# A nanobody interface with a DUF7674 family protein

The starting design was a nanobody that lay against a largely helical surface of its target, a DUF7674 family protein from Achromobacter, using all three CDR loops and part of its framework.

Target sequence: MMEVLRGFVNKFRQCEFIRCGLEDEVEYWGEDIPVMLLFARIGREIVENFDKTPLETRRWIFSLIEEGMSDPDLNLQNHVATGLLEALDGSMKRDGYAMGDEISCQLGKQSQEYLVEWQKWSN

Starting nanobody: EVQLVESGGGLVQPGRSLTLSCAASGFTGSIDLMGWYRQAPGKQRELVAAIFGTYKEYADSVKGRFTISRDNAKNSIYLQMNSLRPEDTALYYCAAYGLTGGLRYWGQGTQVTVSS

Backbone model:
């Protein structure tokens, strides 16, 4: 069922820059947009706006990500991992991006472990 | 220049099968998610299937009949369409998306017609 996935995505809409990014994707692709693309957009928006995001909002965002990585629903875990976290990792590794270490420090334990293993295979 | 080139469309009888191919070329950045959309005359374009790594997503109307696959070495995706029905008649487009969130590409389309 897509309800769990869309419900998790919707939790991030309280953050305006994420909401705007999600709305842009839906406006372009339509309501039947592949849900994995919504997860990926969240990851990108976090990186793009990290330096302008207050600490309390950062903590809330990364707590939600870790909640998804720790959820017993393996389909949700997979979307957070392969969609959100991989897009986040790719976005922060671009040339000239300065905040990658700070982002990595704020990731929860499950998220960090995933990205360590992902980075071994992406190299 | 970026190109997505579809092939494999045609006229087939109901219940038969077709395989669509989409080859991607000319990309300087990453292409992470690829997929198939279709548009019948007078209807809105709709998602058929998407693939991102090993993850696959299908429209409800094609689940169990269509299979998307990807060959990273050839930078190509495929759509195996089984048990075709007249309502599957449409122009099928290949689409590609980059992780950078702004890179959206479309092919020219390949026609699939399912008719007695």
């Amino acid at each position: 069922m897509m309800e769990v996935l869309r419900g998790f995505v919707n939790k991030f809409r309280q953050c305006e820059f994420i909401r705007c990014g999600l709305e842009d994707e839906v406006e372009y692709w339509g309501e039947d947009i592949p849900v994995m693309l919504l997860f990926a957009r969240i990851g990108r928006e976090i990186v793009e706006n990290f330096d302008k995001t207050p600490l309390e909002t950062r903590r809330w965002i990364f707590s939600l990500i870790e909640e998804g990585m720790s959820d017993p629903d393996l389909n949700l875990q997979n979307h957070v991992a392969t969609g959100l976290l991989e897009a986040l990792d790719g976005s922060m590794k671009r040339d000239g991006y300065a905040m990658g270490d700070e982002i990595s420090c704020q990731l929860g334990k499950q998220s960090q472990e995933y990205l360590v293993e992902w980075q071994k295979w992406s190299n | 220049e970026v190109q997505l080139v579809e092939s494999g469309g045609g006229l087939v009888q109901p219940g038969r099968s077709l395989t669509l191919s989409c080859a991607a070329s000319g990309f300087t950045g990453s292409i992470d998610l690829m997929g198939w959309y279709r548009q019948a005359p007078g209807k809105q374009r709709e998602l058929v299937a998407a693939i991102f790594g090993t993850y696959k997503e299908y429209a409800d109307s094609v689940k169990g009949r269509f299979t998307i696959s990807r060959d990273n070495a050839k930078n190509s995706i495929y759509l195996q369409m089984n048990s075709l029905r007249p309502e599957d008649t449409a122009l099928y487009y290949c689409a590609a998306y980059g992780l950078t969130g702004g890179l959206r590409y479309w092919g020219q389309g390949t026609q699939v017609t399912v008719s007695s």

All structures and changes in binding described here were computed, not measured. Residues are numbered sequentially along each chain, without an antibody numbering scheme.

The binder's Tyr37, Tyr97, Arg104 and Trp106 gathered around target Trp29, while its Leu33, Leu47, Ala50 and Glu57 surrounded target Pro34. In CDR2, Phe52 and Tyr55 rested on target Met36, and in CDR3, Leu99 reached target Ala87. Each step mutated the best binder so far, the incumbent, and was judged against it.

## CDR2 and CDR3 across the helical surface

Step 1 introduced E57T+G98H+G101Y, and the modelled interface deteriorated. Glu57 had lain against target Pro34 and hydrogen-bonded to the backbone of target Val35; the shorter threonine did neither. His98 and Tyr101 added no firm contact, so the loss at position 57 was the likeliest cause.

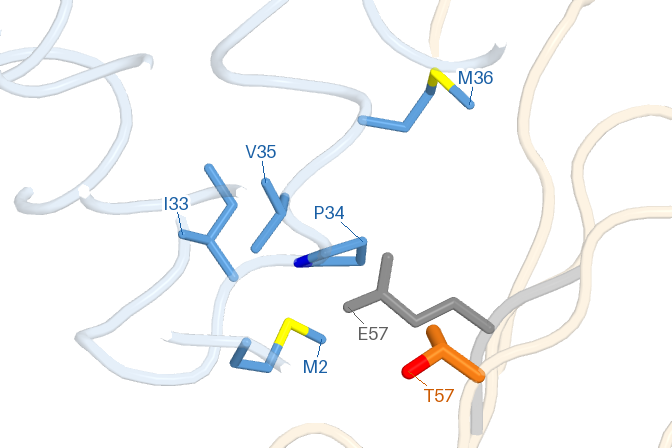
E57T beside target Pro34 and Val35, with the old side chain in gray, the new one in orange and target residues in blue. These views use one predicted model apiece and draw its polar contacts as dashes; the text follows the consensus of the predictions, so the two can differ.

Step 2, Y55H+L99M+R104I, was predicted to be very harmful. It replaced both Tyr55, which hydrogen-bonded to target His79, and Arg104, which formed salt bridges with target Asp24 and Glu25. The mutant could not be placed reliably, leaving each mutation's share unknown.

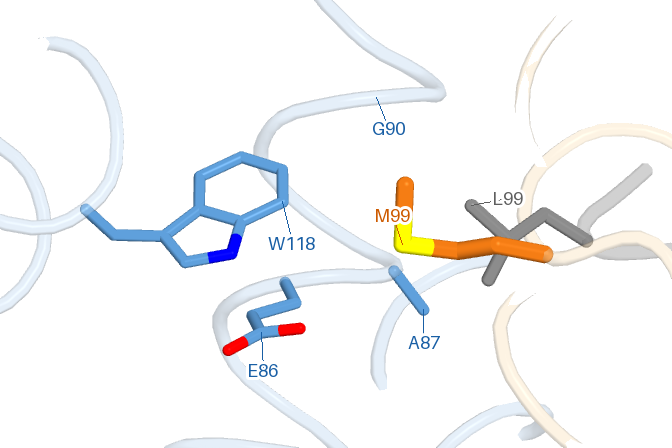
L99M near target Glu86, Ala87 and Gly90.

With Y97H+T100V+G101F in step 3, predicted binding was essentially unchanged. His97 preserved the tyrosine's contacts with target Trp29 and Leu37. Positions 100 and 101, which had only grazed target Arg44, now met target Gly90 and Arg94. The added contact brought no net benefit, and the starting design stayed.

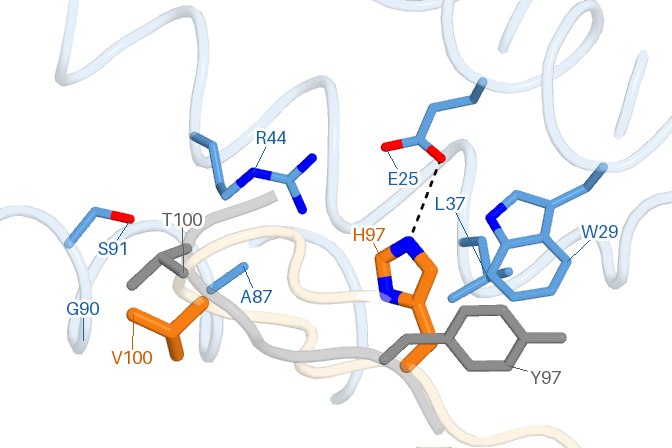
Y97H and T100V with target Trp29, Leu37, Arg44 and Gly90.

Step 4 made the single mutation L99F, and the modelled interface improved greatly. Leucine had rested on target Ala87, whereas phenylalanine spanned target Ala40 and Ala87, and binder Thr100 gained contact with target Ser91. Alanines leave room on a helix face, and the broad, nonpolar ring probably filled it better. This design became the incumbent.

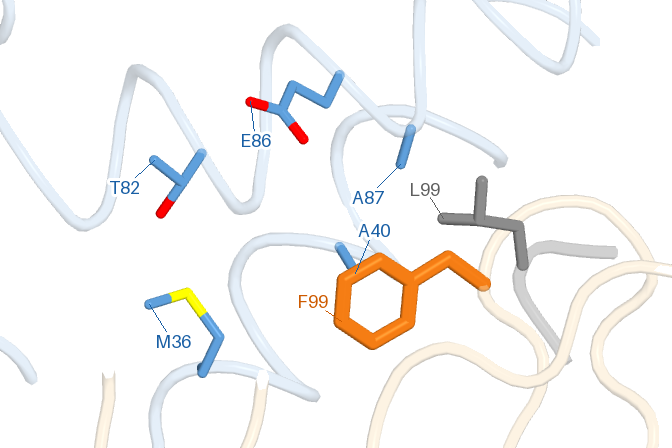
L99F among target Met36, Ala40 and Ala87.

In step 5, F52Y+Y97V+T100A was predicted to be helpful and was carried forward. Position 52 traded target Thr82 for Met36 and His79, hydrogen-bonding to the latter. Val97 gave up hydrogen bonds to target Glu25 and Arg44 but still touched target Trp29 and Leu37, and the Ala100 backbone bonded to target Ser91. Binder Tyr55 left target Met36 and gained hydrogen bonds to target Asn75 and Asn78, while Arg104 lost its bridge to target Asp24. The new polar network around CDR2 may have outweighed the losses, though no mutation was isolated.

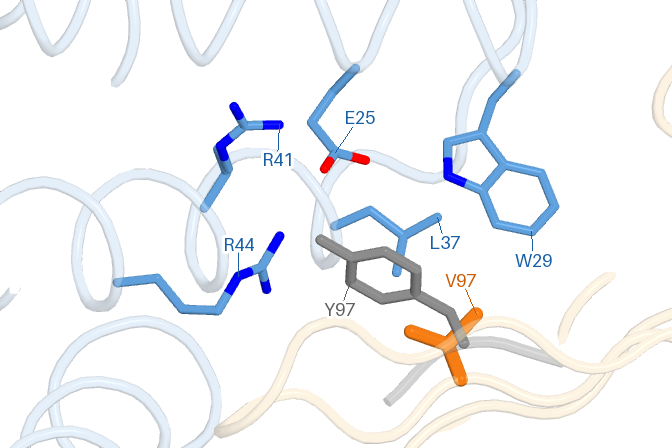
Y97V with target Glu25, Trp29, Leu37 and Arg44.

## Contacts around target Pro34, Trp29 and Gly90

Step 6, A50L+Y55T+R104M, was expected to hurt badly. No dependable binding geometry emerged. Leucine may have crowded target Pro34, where Ala50 fitted; threonine lacked Tyr55's reach toward target Asn75 and Asn78; and methionine could not replace Arg104's salt bridge to target Glu25. Any of these could have contributed.

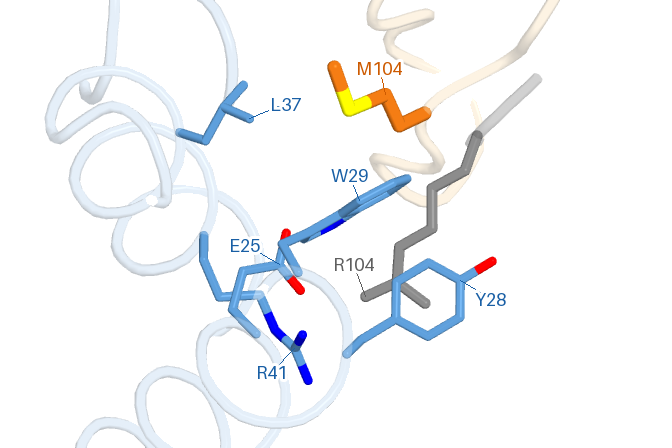
R104M near target Glu25, Tyr28 and Trp29.

After K56T+V97D+A100S in step 7, the modelled interface deteriorated sharply. Position 56 made no lasting contact either way, and Ser100 kept alanine's interactions while adding target Ala87. Asp97, however, lost valine's contact with target Trp29. The cost of placing a carboxylate on this nonpolar patch was a plausible explanation.

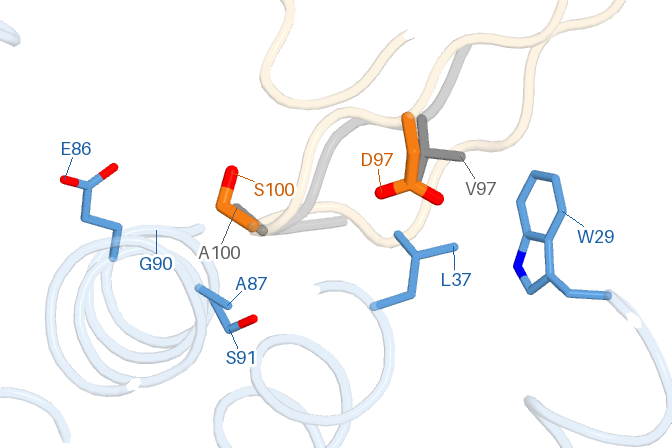
A100S and V97D with target Trp29, Leu37, Gly90 and Ser91.

Step 8 tested A100Y alone, which was predicted to be harmful. The tyrosine spread over target Ala87, Gly90, Ser91 and Arg94, but alanine's backbone hydrogen bond to Ser91 disappeared. Accommodating the ring may have displaced the loop, so that touching more of the target meant fitting it less well.

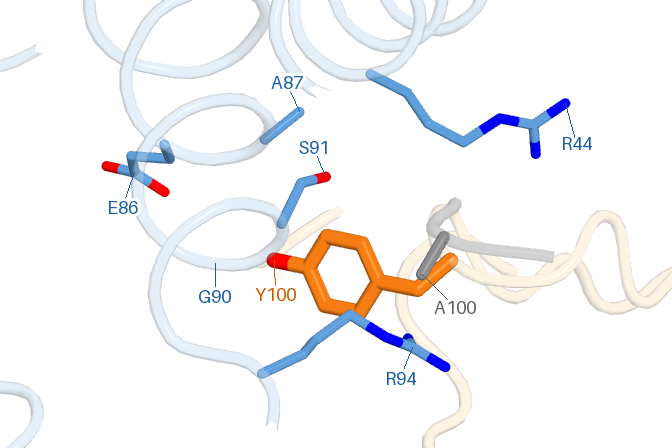
A100Y near target Gly90, Ser91 and Arg94, with the old binder overlaid on the new pose.

Step 9 combined E57F+A95V+R104V and was expected to hurt. Both valines still touched target Trp29, and Phe57 lay on target Pro34 and Met36. Gone were position 57's hydrogen bond to the target Val35 backbone and position 104's salt bridge to target Glu25. Binder Tyr52 also switched from target His79 to Thr82. Nonpolar contact apparently did not compensate for the lost polar pairings.

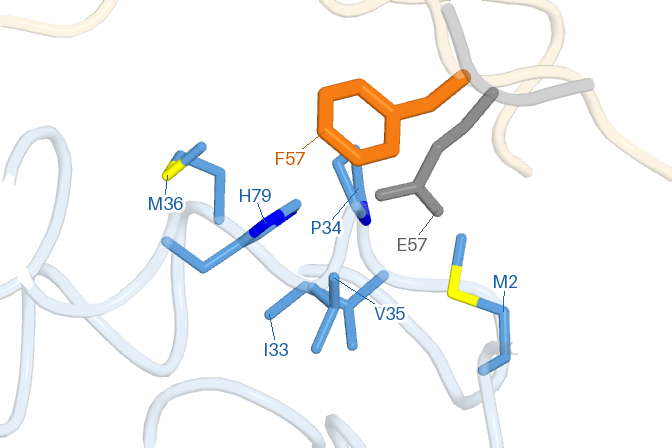
E57F beside target Pro34, Val35 and Met36.

For step 10, I31P+V97D+A100S, the prediction was severe harm. Ile31 had no stable contact to lose, and the mutant's placement was too uncertain to interpret. The pair shared with step 7 was the natural suspect. Chemistry pointed to Asp97 beside target Trp29 and Leu37, although it was never separated from Ser100.

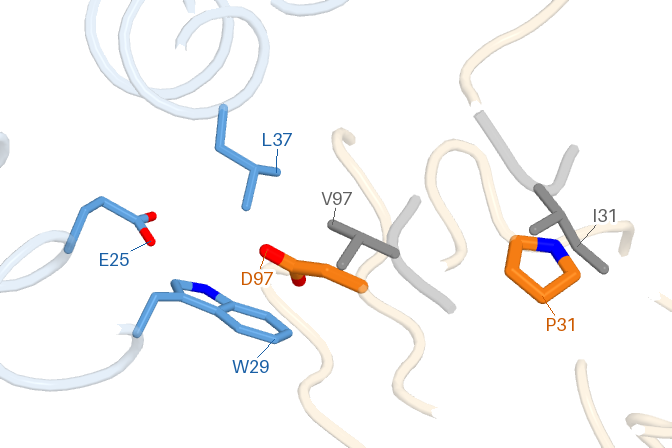
V97D and I31P, shown with target Glu25, Trp29 and Leu37.

## CDR2 and the helix bearing target His79

The modelled interface deteriorated greatly with L33V+Y52P+F99Y in step 11. Without a trustworthy pose, the causes could only be inferred. Proline removed the ring and hydroxyl that had engaged target His79, valine shortened a side chain resting on target Pro34 and Leu37, and Tyr99 brought a hydroxyl to a mostly nonpolar site.

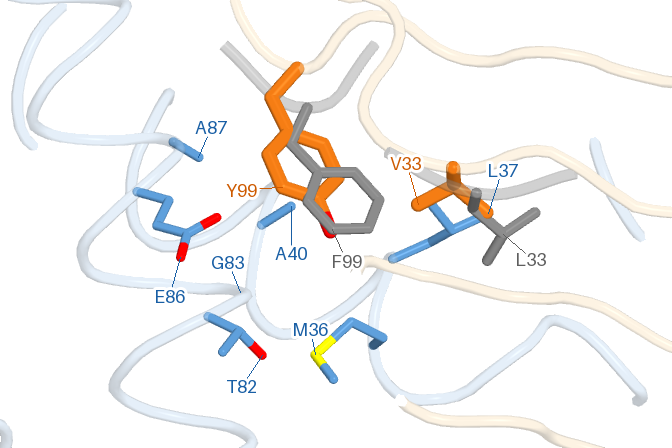
F99Y and L33V with target Met36, Leu37, Ala40 and Ala87.

Step 12, Y55R on its own, was predicted to be very harmful. Arginine retained a hydrogen bond to target Asn75 and contact with His79, but lost the tyrosine's interactions with target Met1 and Asn78. Binder Glu57 also lost its bond to target Val35. A long, charged side chain here seemed to unsettle the neighbouring stretch of CDR2.

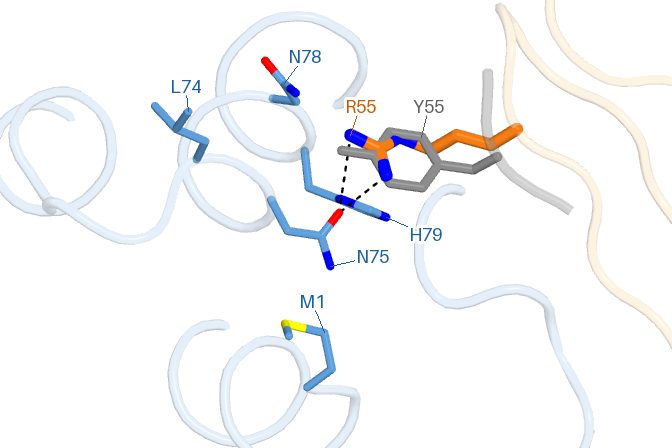
Y55R among target Met1, Asn75, Asn78 and His79.

In step 13, Y52H+Y55N+A100K was predicted to be harmless but no better, so the incumbent stayed. His52 hydrogen-bonded to the backbone of target Thr82, and Asn55 took over Tyr52's bond to target His79. Lys100 preserved the backbone bond to target Ser91 and reached target Arg94. Smaller polar residues could apparently build an alternative CDR2 network, and position 100 could accommodate a long, flexible chain.

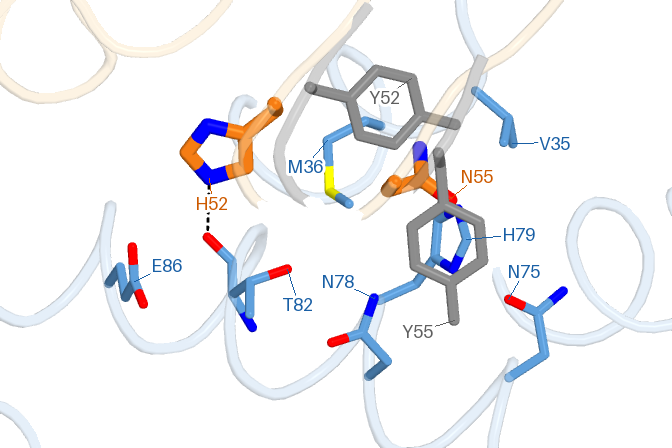
Y55N and Y52H with target Met36, His79 and Thr82.

## CDR3 beside target Ala40 and Arg44

Step 14 brought F99L+G102S+R104K, and the modelled interface deteriorated. Phe99 had touched target Met36, Leu37, Ala40, Gly83 and Ala87; leucine held none of them, and binder Ala100 lost its contacts too. Lys104 kept the salt bridge to target Glu25, and Ser102 met target Arg44. Read alongside step 4, this implicated the missing ring.

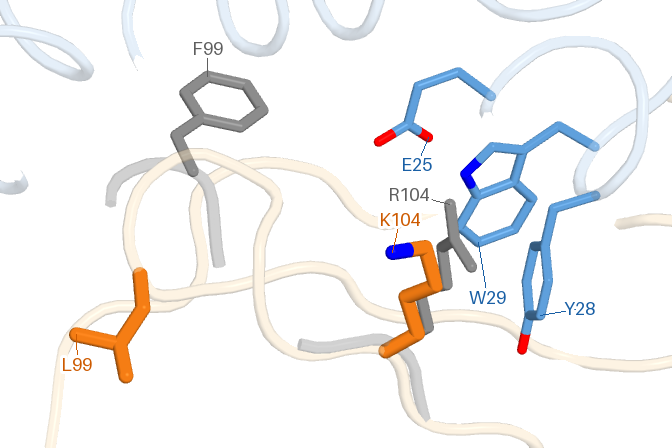
F99L and R104K with target Glu25, Tyr28 and Trp29, the old binder overlaid on the new pose.

Step 15, I31P+G53S+G101T, was expected to help, and it became the incumbent. The contacts did not explain the gain: positions 31 and 53 still had no consistent partner, position 101 still only brushed target Arg44, and Ala100 lost its bond to target Ser91. Adding a proline and replacing two glycines may have stiffened the loops.

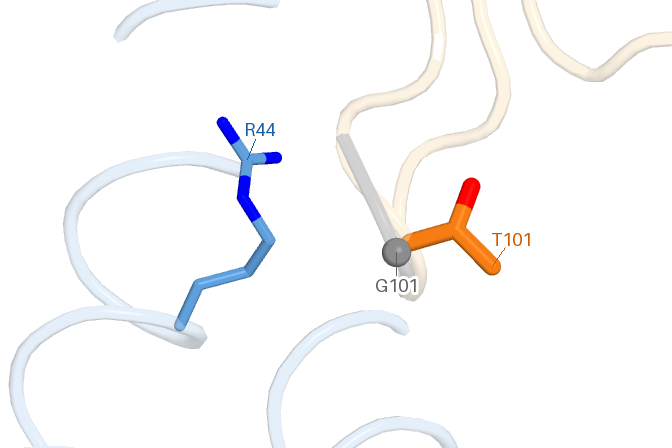
G101T near target Arg44.

In step 16, F99Q was predicted to be harmful. Glutamine kept the backbone hydrogen bond to target Arg44 and touched target Ala87, but surrendered the ring's contacts with target Met36, Leu37 and Ala40. Because the backbone bond survived, the loss most likely reflected poorer hydrophobic packing.

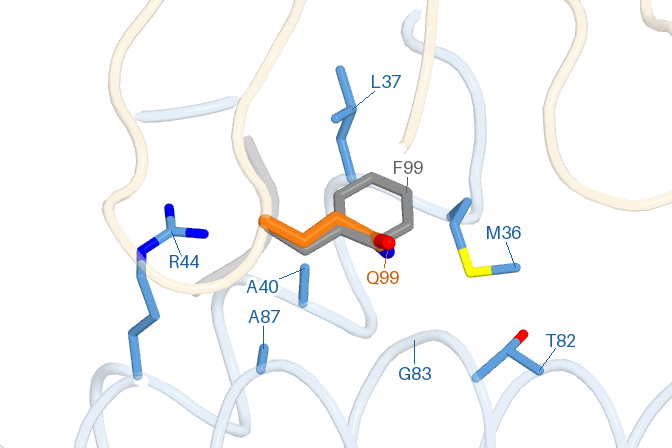
F99Q among target Met36, Leu37, Ala40, Arg44 and Ala87.

## The interface as a whole

The best design came from step 15 and carried I31P+F52Y+G53S+Y97V+L99F+T100A+G101T. Its interface was modelled with confidence, and its predicted binding was far better than that of the start.

Final nanobody: EVQLVESGGGLVQPGRSLTLSCAASGFTGSPDLMGWYRQAPGKQRELVAAIYSTYKEYADSVKGRFTISRDNAKNSIYLQMNSLRPEDTALYYCAAVGFATGLRYWGQGTQVTVSS

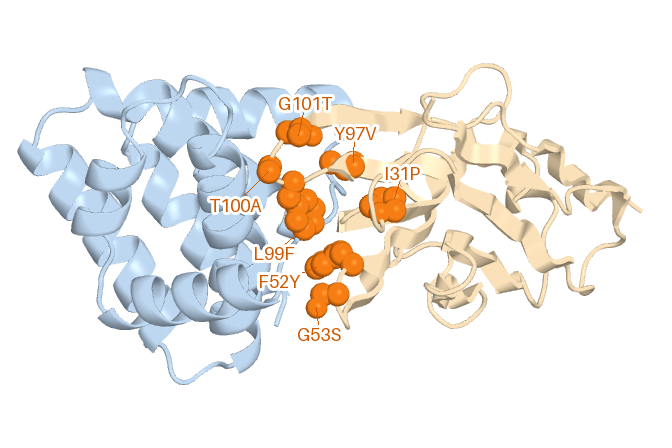
The final complex, with the target in pale blue, the binder in pale orange and side chains that differ from the start as orange spheres.

Most clearly, the predictions favored phenylalanine at binder position 99, against target Met36, Leu37 and Ala40. They also favored an uncharged residue such as valine at 97, beside target Trp29, and neutral hydrogen-bonding side chains at 52 and 55, near target His79, where two tyrosines or a histidine with an asparagine served. Glutamate at 57 and arginine at 104 appeared worth keeping for their bonds to target Val35 and Glu25, although neither was mutated alone. Binder Leu33, Leu47 and Ala50 remained around target Pro34, and binder Tyr37 and Trp106 against target Trp29.

The predictions disfavored leucine or glutamine at binder position 99, arginine at 55 and tyrosine at 100. With less certainty, because they arose only in combinations, they also argued against aspartate at 97, proline at 52 and nonpolar replacements for Glu57 or Arg104.